# Editing a nanobody against flagellar protein FliS

The target is flagellar protein FliS: MSFAHNQAMSAYRTAAAQVPPNVAVVKLYDLAIRSIRLAIVSLGEGKVEDTYIAVNKACQVLRGLTSNLRFSPDNDMADTLKSTYVANMIALHTAFGKPDAARRYAQIAEGLLELRNAWADIAGMPRAKSLLQRSTSNAVRTPL

The starting nanobody, numbered sequentially along its chain: EVQLVESGGGLVQAGGSLRLSCVASGITIRYRIMAWYRQPPGNERDWVATILASLQSYADSVKGRFTVSRDNAKNTLYLQMNSLEPEDTATYYCWDHKDQIWGQGTLVTVSS

A model of the two together, with the target as the first chain:
């Protein structure tokens, strides 16, 4: 998730000057990330069904983001995003039921947070903090 | 050709309700990321609500009062607005994320 992700982030910033605000998309990323974080909490409480429901909600958001991509022969931004969303959906499904599921969910959520903040920059919205940074900064509770 | 046409705006007293419609042509909205935005007089466009399949998201200022929904048979997006306040006065725009198409807007005026 390093070099290809960094290329996607760079392409986003170049396009930002030409693209209308995408608050709607940022809020969908927030929903996906929140759903993955809920899966982590539910897993830690032993609530297997709630974990599964939360993972499926995150996948539903990612599937919707994928189907709403606009492809262009002039650049590969949508192709890169599609590959990323598909890989994250696979990673979420693969992690379910594994001994290290919570760690895998956290990694997926962090990767999505980086993309969310790239969209937030384009939309003129504030960046959200990572779960690890919130832990070290006496976590500021967001109102939702 | 993709077109989004809003309707249902008008003058309403505070506390009242309106339902806005956005009829889409040239696309099928069933699985589209669709949103409502509003532009108060003299201000920038603000996000109101998003719908994706069965998922919805709302701006804090409208939660509990506004509901976004879709009728797939009519290819129409709705915004049900209840408990309207003068601060809800704006031109409301329907937006399709994938093709980045805006409607022409429909004016809602809420009088005190």
């Amino acid at each position: 998730m390093s070099f290809a992700h960094n290329q996607a982030m760079s392409a986003y910033r170049t396009a930002a000057a030409q693209v209308p605000p995408n608050v709607a998309v940022v809020k969908l990323y927030d929903l996906a990330i929140r759903s993955i974080r809920l899966a982590i909490v539910s897993l830690g409480e032993g609530k297997v069904e709630d974990t599964y429901i939360a993972v499926n909600k995150a996948c539903q958001v990612l599937r919707g983001l994928t189907s709403n991509l606009r492809f262009s022969p002039d650049n590969d931004m949508a192709d890169t995003l599609k590959s990323t969303y598909v890989a994250n959906m696979i990673a979420l499904h693969t992690a379910f039921g594994k001994p290290d599921a919570a760690r895998r969910y956290a990694q997926i959520a962090e990767g999505l947070l980086e993309l969310r903040n790239a969209w937030a920059d384009i939309a003129g919205m504030p960046r959200a903090k990572s779960l690890l940074q919130r832990s070290t900064s006496n976590a500021v509770r967001t109102p939702l | 050709e993709v077109q989004l046409v809003e309707s249902g705006g008008g003058l309403v007293q505070a506390g009242g309700s309106l339902r806005l419609s956005c009829v889409a042509s040239g696309i099928t909205i069933r699985y589209r990321i669709m949103a409502w935005y509003r532009q108060p007089p003299g201000n920038e466009r603000d996000w109101v609500a998003t719908i994706l399949a069965s998922l919805q998201s709302y701006a804090d200022s409208v939660k509990g009062r506004f509901t976004v929904s879709r009728d797939n048979a009519k290819n129409t997006l709705y915004l049900q607005m209840n408990s309207l306040e003068p601060e809800d006065t704006a031109t409301y725009y329907c937006w399709d994320h994938k093709d980045q198409i805006w409607g022409q807007g429909t004016l809602v005026t809420v009088s005190s």

Every structure and binding effect described here comes from computation rather than from an experiment.

## Round 1: I33V

In CDR1, I33 rests against target L28, L65 and N68, with a backbone hydrogen bond to N68. Valine is predicted to bind far worse, so the starting design remains the reference, the best design so far. The variant has no reliable pose, but this much sensitivity to one methyl group suggests a close hydrophobic fit.

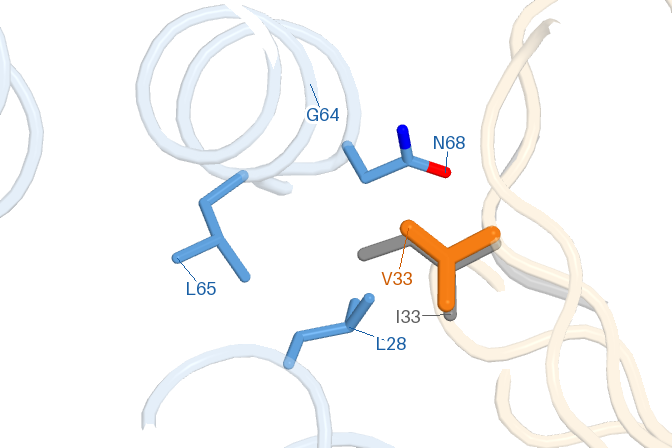
I33V beside target L28, G64, L65 and N68, with the old side chain gray, the new one orange and target residues blue. Only one of the repeated predictions is pictured each time, with dashes for its possible hydrogen bonds; some don't hold up in repeat predictions, and the text doesn't count them.

## Round 2: Y31H/R32D/D99F

In CDR1, Y31 makes a backbone hydrogen bond to target N68 and R32 grazes the same residue, while D99 in CDR3 brushes target R70. Predicted binding is better, and all three edits enter the reference.

H31 and D32 contact the target much as their predecessors do, and F99 finds no stable partner. The contacts don't explain the gain, and no single edit can be credited.

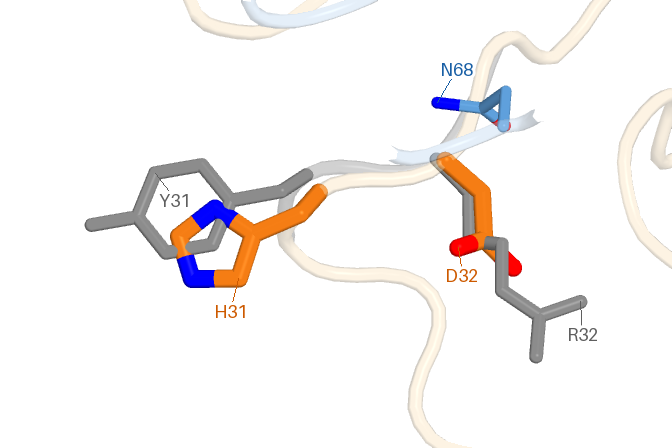
Y31H and R32D near target N68, with the old binder overlaid on the new pose.

## Round 3: L55D

L55 in CDR2 lies against target helix residues L31, K57, Q60 and V61. With aspartate, the design is predicted to bind worse, so leucine stays.

D55 still touches target L31 and forms a salt bridge with K57, but loses Q60 and V61. Framework Y37 also lets go of target P21. The new charge pair probably cannot repay the lost packing.

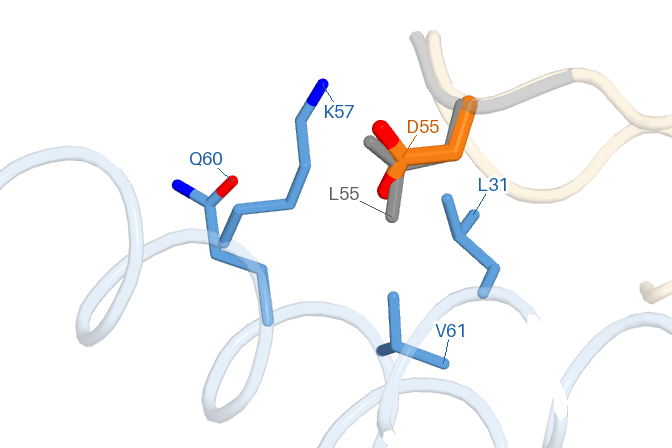
L55D among target L31, K57, Q60 and V61.

## Round 4: D32Q/T50L

Binder D32 only skims target N68, whereas T50 in CDR2 sits against target A24 and L28. The pair is predicted to bind worse and is dropped.

Q32 remains peripheral, and L50 additionally reaches target K27. Binder S54 and W95 gain contacts with target Q60 and N22, respectively, but binder Y37 and W95 lose target P21. The bulkier leucine may shift the binder, although its effect is not isolated.

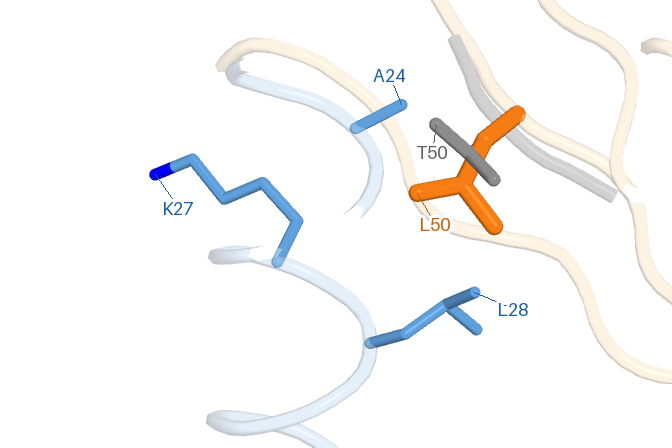
T50L against target A24, K27 and L28.

## Round 5: H97G

H97 in CDR3 leans on target V25. Removing its side chain gives better predicted binding, and G97 joins the reference.

Glycine makes no lasting contact itself, but binder F99 now settles against target R70. Less bulk or more backbone freedom plausibly lets the loop sit more comfortably.

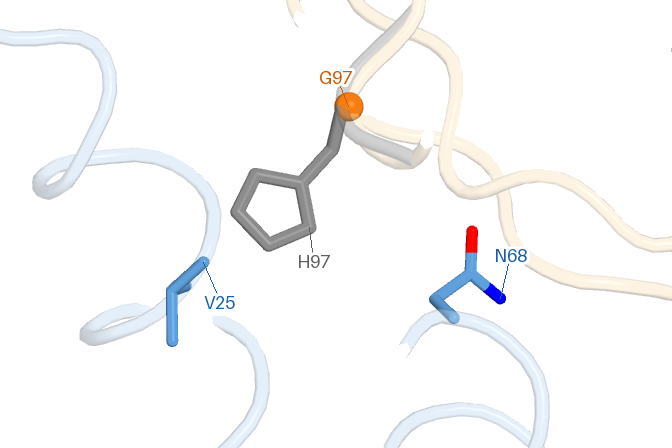
H97G near target V25 and N68.

## Round 6: L55I/K98Q/F99W

Binder L55 contacts target L31, K57, Q60 and V61. In CDR3, K98 hydrogen-bonds to the backbone of target S67 and lies along N68 and R70, while F99 also meets R70. The combination is predicted to bind far worse, leaving the reference unchanged. With no dependable pose, the loss cannot be traced to a particular contact or edit.

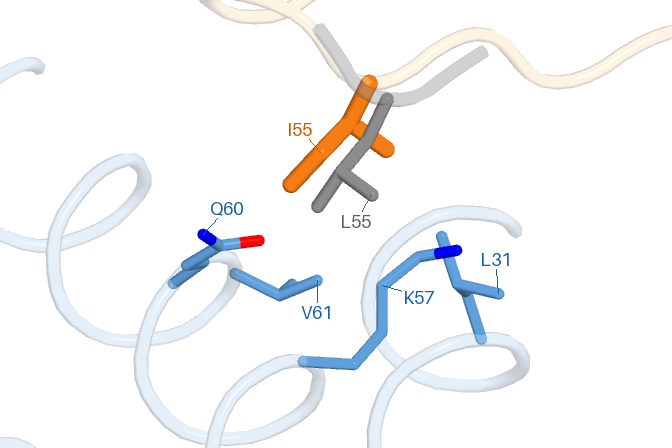
L55I beside target L31, K57, Q60 and V61.

## Round 7: I33G

In the reference, I33 nestles against target L28 and N68 and keeps its backbone hydrogen bond to N68. Predicted binding is far worse with glycine, which is discarded. No convincing pose emerges. As with valine, the likely cause is too little hydrophobic volume.

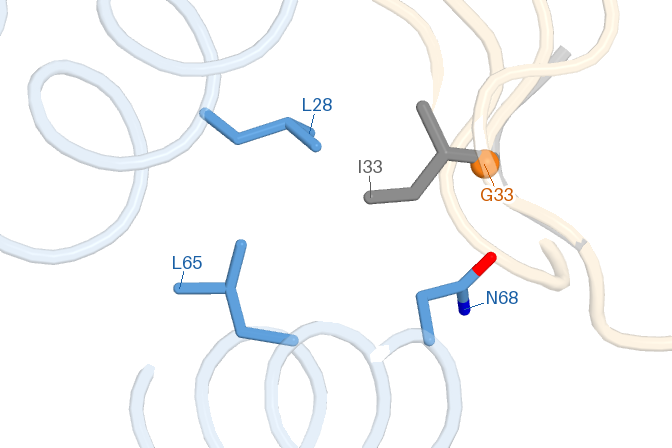
I33G overlaid on the earlier design's pose, with target L28, L65 and N68.

## Round 8: S57T/W95Q

S57 in CDR2 hardly reaches target K27, and W95 in CDR3 covers target P21 and A24. This variant is predicted to bind better and becomes the reference.

T57 hydrogen-bonds to target R34, while Q95 only brushes target N22 and A24. Binder G97 gains a backbone hydrogen bond to target N22, and binder Q100 meets target P20. Meanwhile, binder W47 loses target A24, and binder L55 loses target L31. Removing the large ring may let CDR3 approach the target's P20–N22 loop, but either edit could drive the gain.

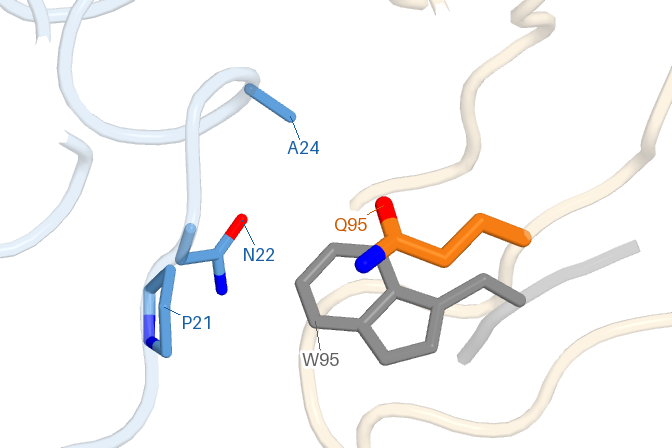
W95Q beside target P21, N22 and A24.

## Round 9: F99L

Binder F99 lies against target R70. Leucine leaves predicted binding about the same, and the reference keeps F99. L99 only grazes R70, while binder T57 picks up target K27, so the ring's contact seems either minor or easily offset.

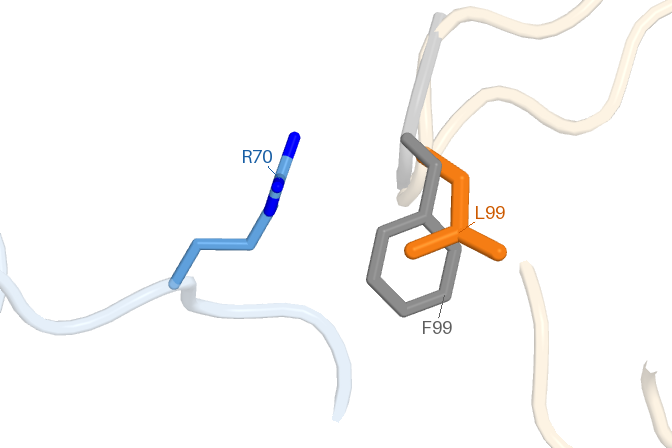
F99L next to target R70.

## Round 10: D32N

Binder D32 has only glancing contact with target N68. Its neutral counterpart is predicted to bind about equally well, and D32 stays. N32 is just as peripheral, which suggests that the negative charge matters little.

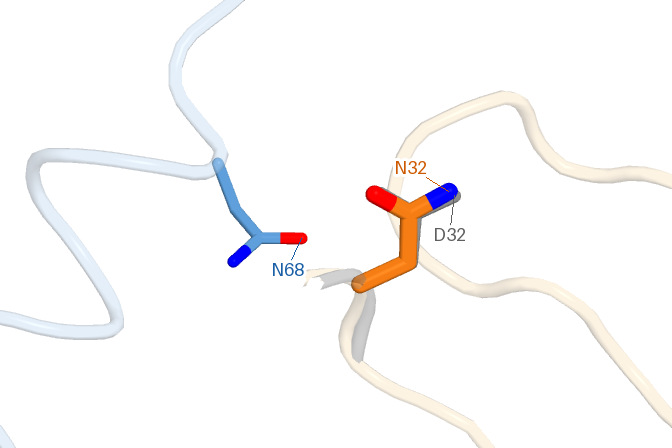
D32N near target N68.

## Round 11: T50Q

Binder T50 fits against target A24 and L28. Glutamine makes predicted binding far worse and is not kept.

Q50 touches A24 and hydrogen-bonds to its backbone, but loses L28. Binder S54 gains a hydrogen bond to target Q60, while binder T57 trades its bond to target R34 for contact with target L31. A longer polar side chain probably disturbs this snug patch more than its new bond can repay.

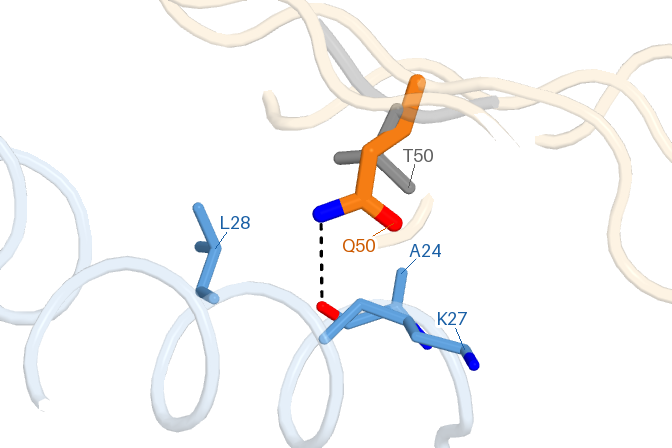
T50Q against target A24, K27 and L28.

## Round 12: L55I/F99K

Binder L55 now touches target K57, Q60 and V61, and binder F99 touches target R70. The result is worse predicted binding, so the reference stands.

I55 loses target K57, K99 scarcely meets R70, and binder T57 loses its bond to target R34. Isoleucine's earlier branching may fit the helix poorly, and lysine brings positive charge near an arginine. Either could contribute.

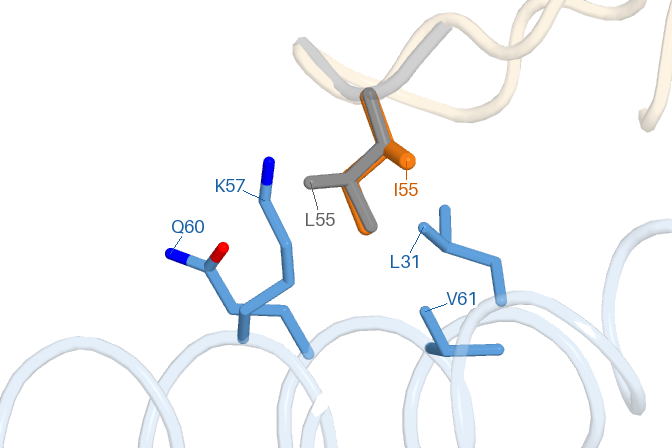
L55I among target L31, K57, Q60 and V61.

## Round 13: D32E/L55Q

Binder D32 sits at the fringe of target N68, while binder L55 rests on target K57, Q60 and V61. This design is predicted to bind far worse and is set aside.

E32 stays marginal. Q55 hydrogen-bonds to target Q60 and touches target L31, but gives up leucine's packing. That looks like the more probable cause and echoes L55D, though the edits are not separated.

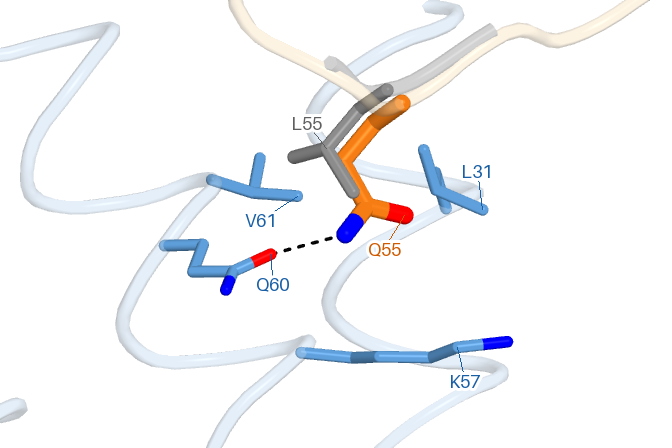
L55Q beside target L31, K57, Q60 and V61.

## Round 14: H31L/D32R/T57Y

Binder H31 has a backbone hydrogen bond to target N68, which binder D32 grazes, and binder T57 bonds to target R34. Together, the edits are predicted to bind far worse, and none is retained.

The CDR1 contacts persist, but Y57 lies against target K27 and L31 instead of bonding to R34. Binder K63 comes close to the like-charged R34, and binder K98 loses its bond to target S67. Repulsion and lost hydrogen bonds plausibly outweigh the added packing.

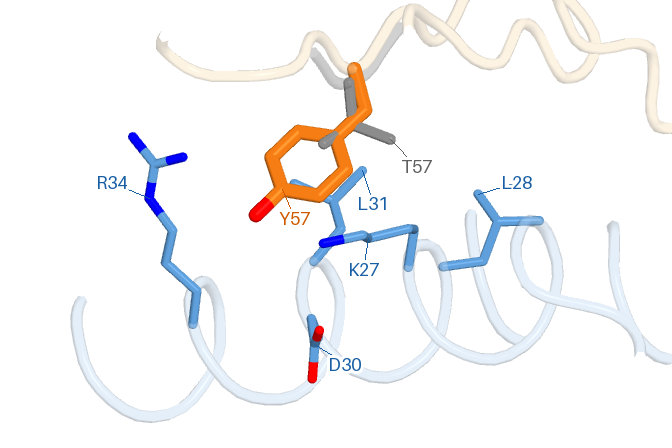
T57Y among target K27, L28, D30, L31 and R34.

## Round 15: T50Y

Binder T50 occupies the patch formed by target A24 and L28. With tyrosine, predicted binding is far worse, so threonine remains. The variant cannot be placed reliably, but crowding would fit the results with leucine, glutamine and tyrosine alike.

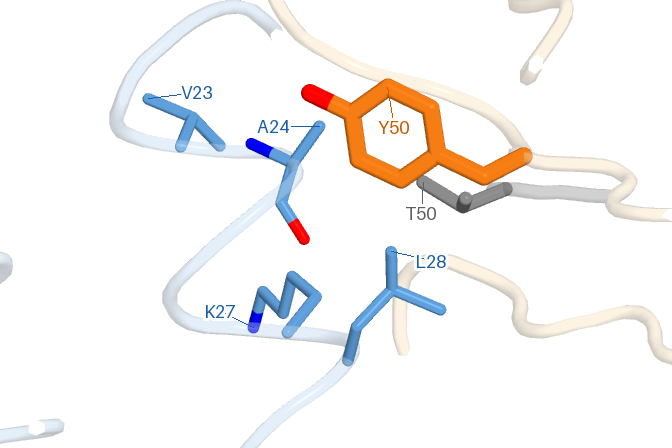
T50Y near target V23, A24, K27 and L28.

## Round 16: K98L

Binder K98 runs along target N68 and R70 and hydrogen-bonds to the backbone of S67. The leucine variant is predicted to bind far worse, and the reference keeps lysine.

L98 preserves the contacts with N68 and R70 but cannot donate a side-chain hydrogen bond. This points to lysine's charged tip as the important part.

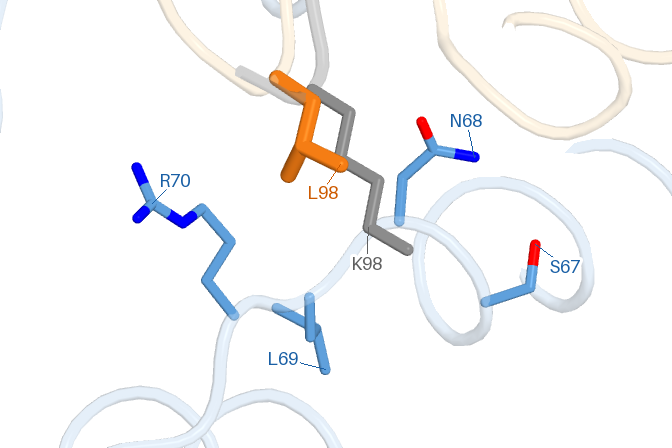
K98L alongside target S67, N68, L69 and R70.

## Round 17: I33A/L55Y

Binder I33 contacts target L28 and N68, with a backbone bond to the latter, and binder L55 contacts target K57, Q60 and V61. Predicted binding is far worse, and neither edit is adopted. There is no trustworthy pose to inspect. Shrinking I33 could be enough, judging by valine and glycine, so tyrosine's own effect is unknown.

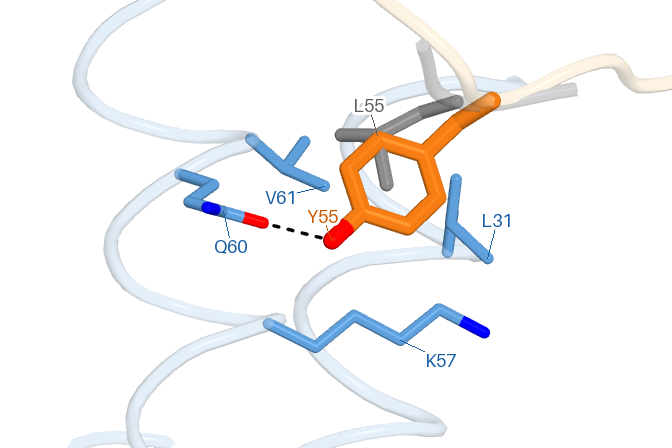
L55Y beside target L31, K57, Q60 and V61.

## The final design: Y31H/R32D/S57T/W95Q/H97G/D99F

The best design overall comes from round 8 and is predicted to bind far better than the start, with a confidently modelled interface: EVQLVESGGGLVQAGGSLRLSCVASGITIRHDIMAWYRQPPGNERDWVATILASLQTYADSVKGRFTVSRDNAKNTLYLQMNSLEPEDTATYYCQDGKFQIWGQGTLVTVSS

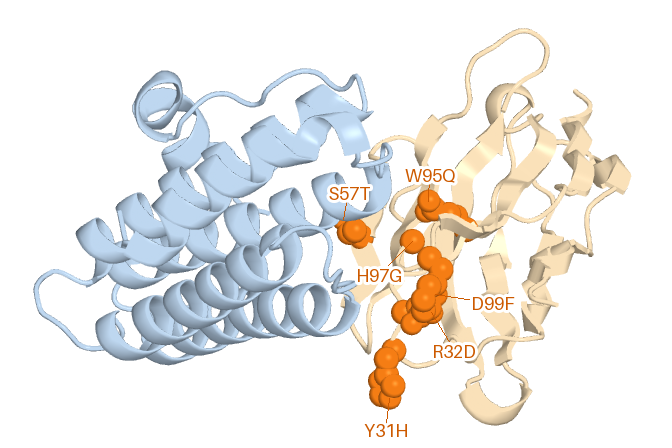
The final complex, with the target pale blue, the binder pale orange and side chains that differ from the start as orange spheres.

## What FliS wants from a binder

Against the target's helices, the predictions favor closely fitting side chains: isoleucine at binder position 33, compact threonine at 50 and leucine at 55. Binder Y37, W47 and L52 also line this surface, but no edit tests them.

Around that core, they favor lysine at binder position 98 for its bond to target S67, and glycine at 97. Binder T57 and Q95 are favored as a pair, with T57 reaching target R34 and CDR3 meeting the target's P20–N22 loop. Binder position 31 bonds through its backbone, while 32 tolerates asparagine and 99 tolerates leucine.

The predictions argue against shrinking binder I33, enlarging T50, making L55 polar or removing the amine of K98. A new hydrogen bond or salt bridge does not appear to pay when it displaces good hydrophobic packing.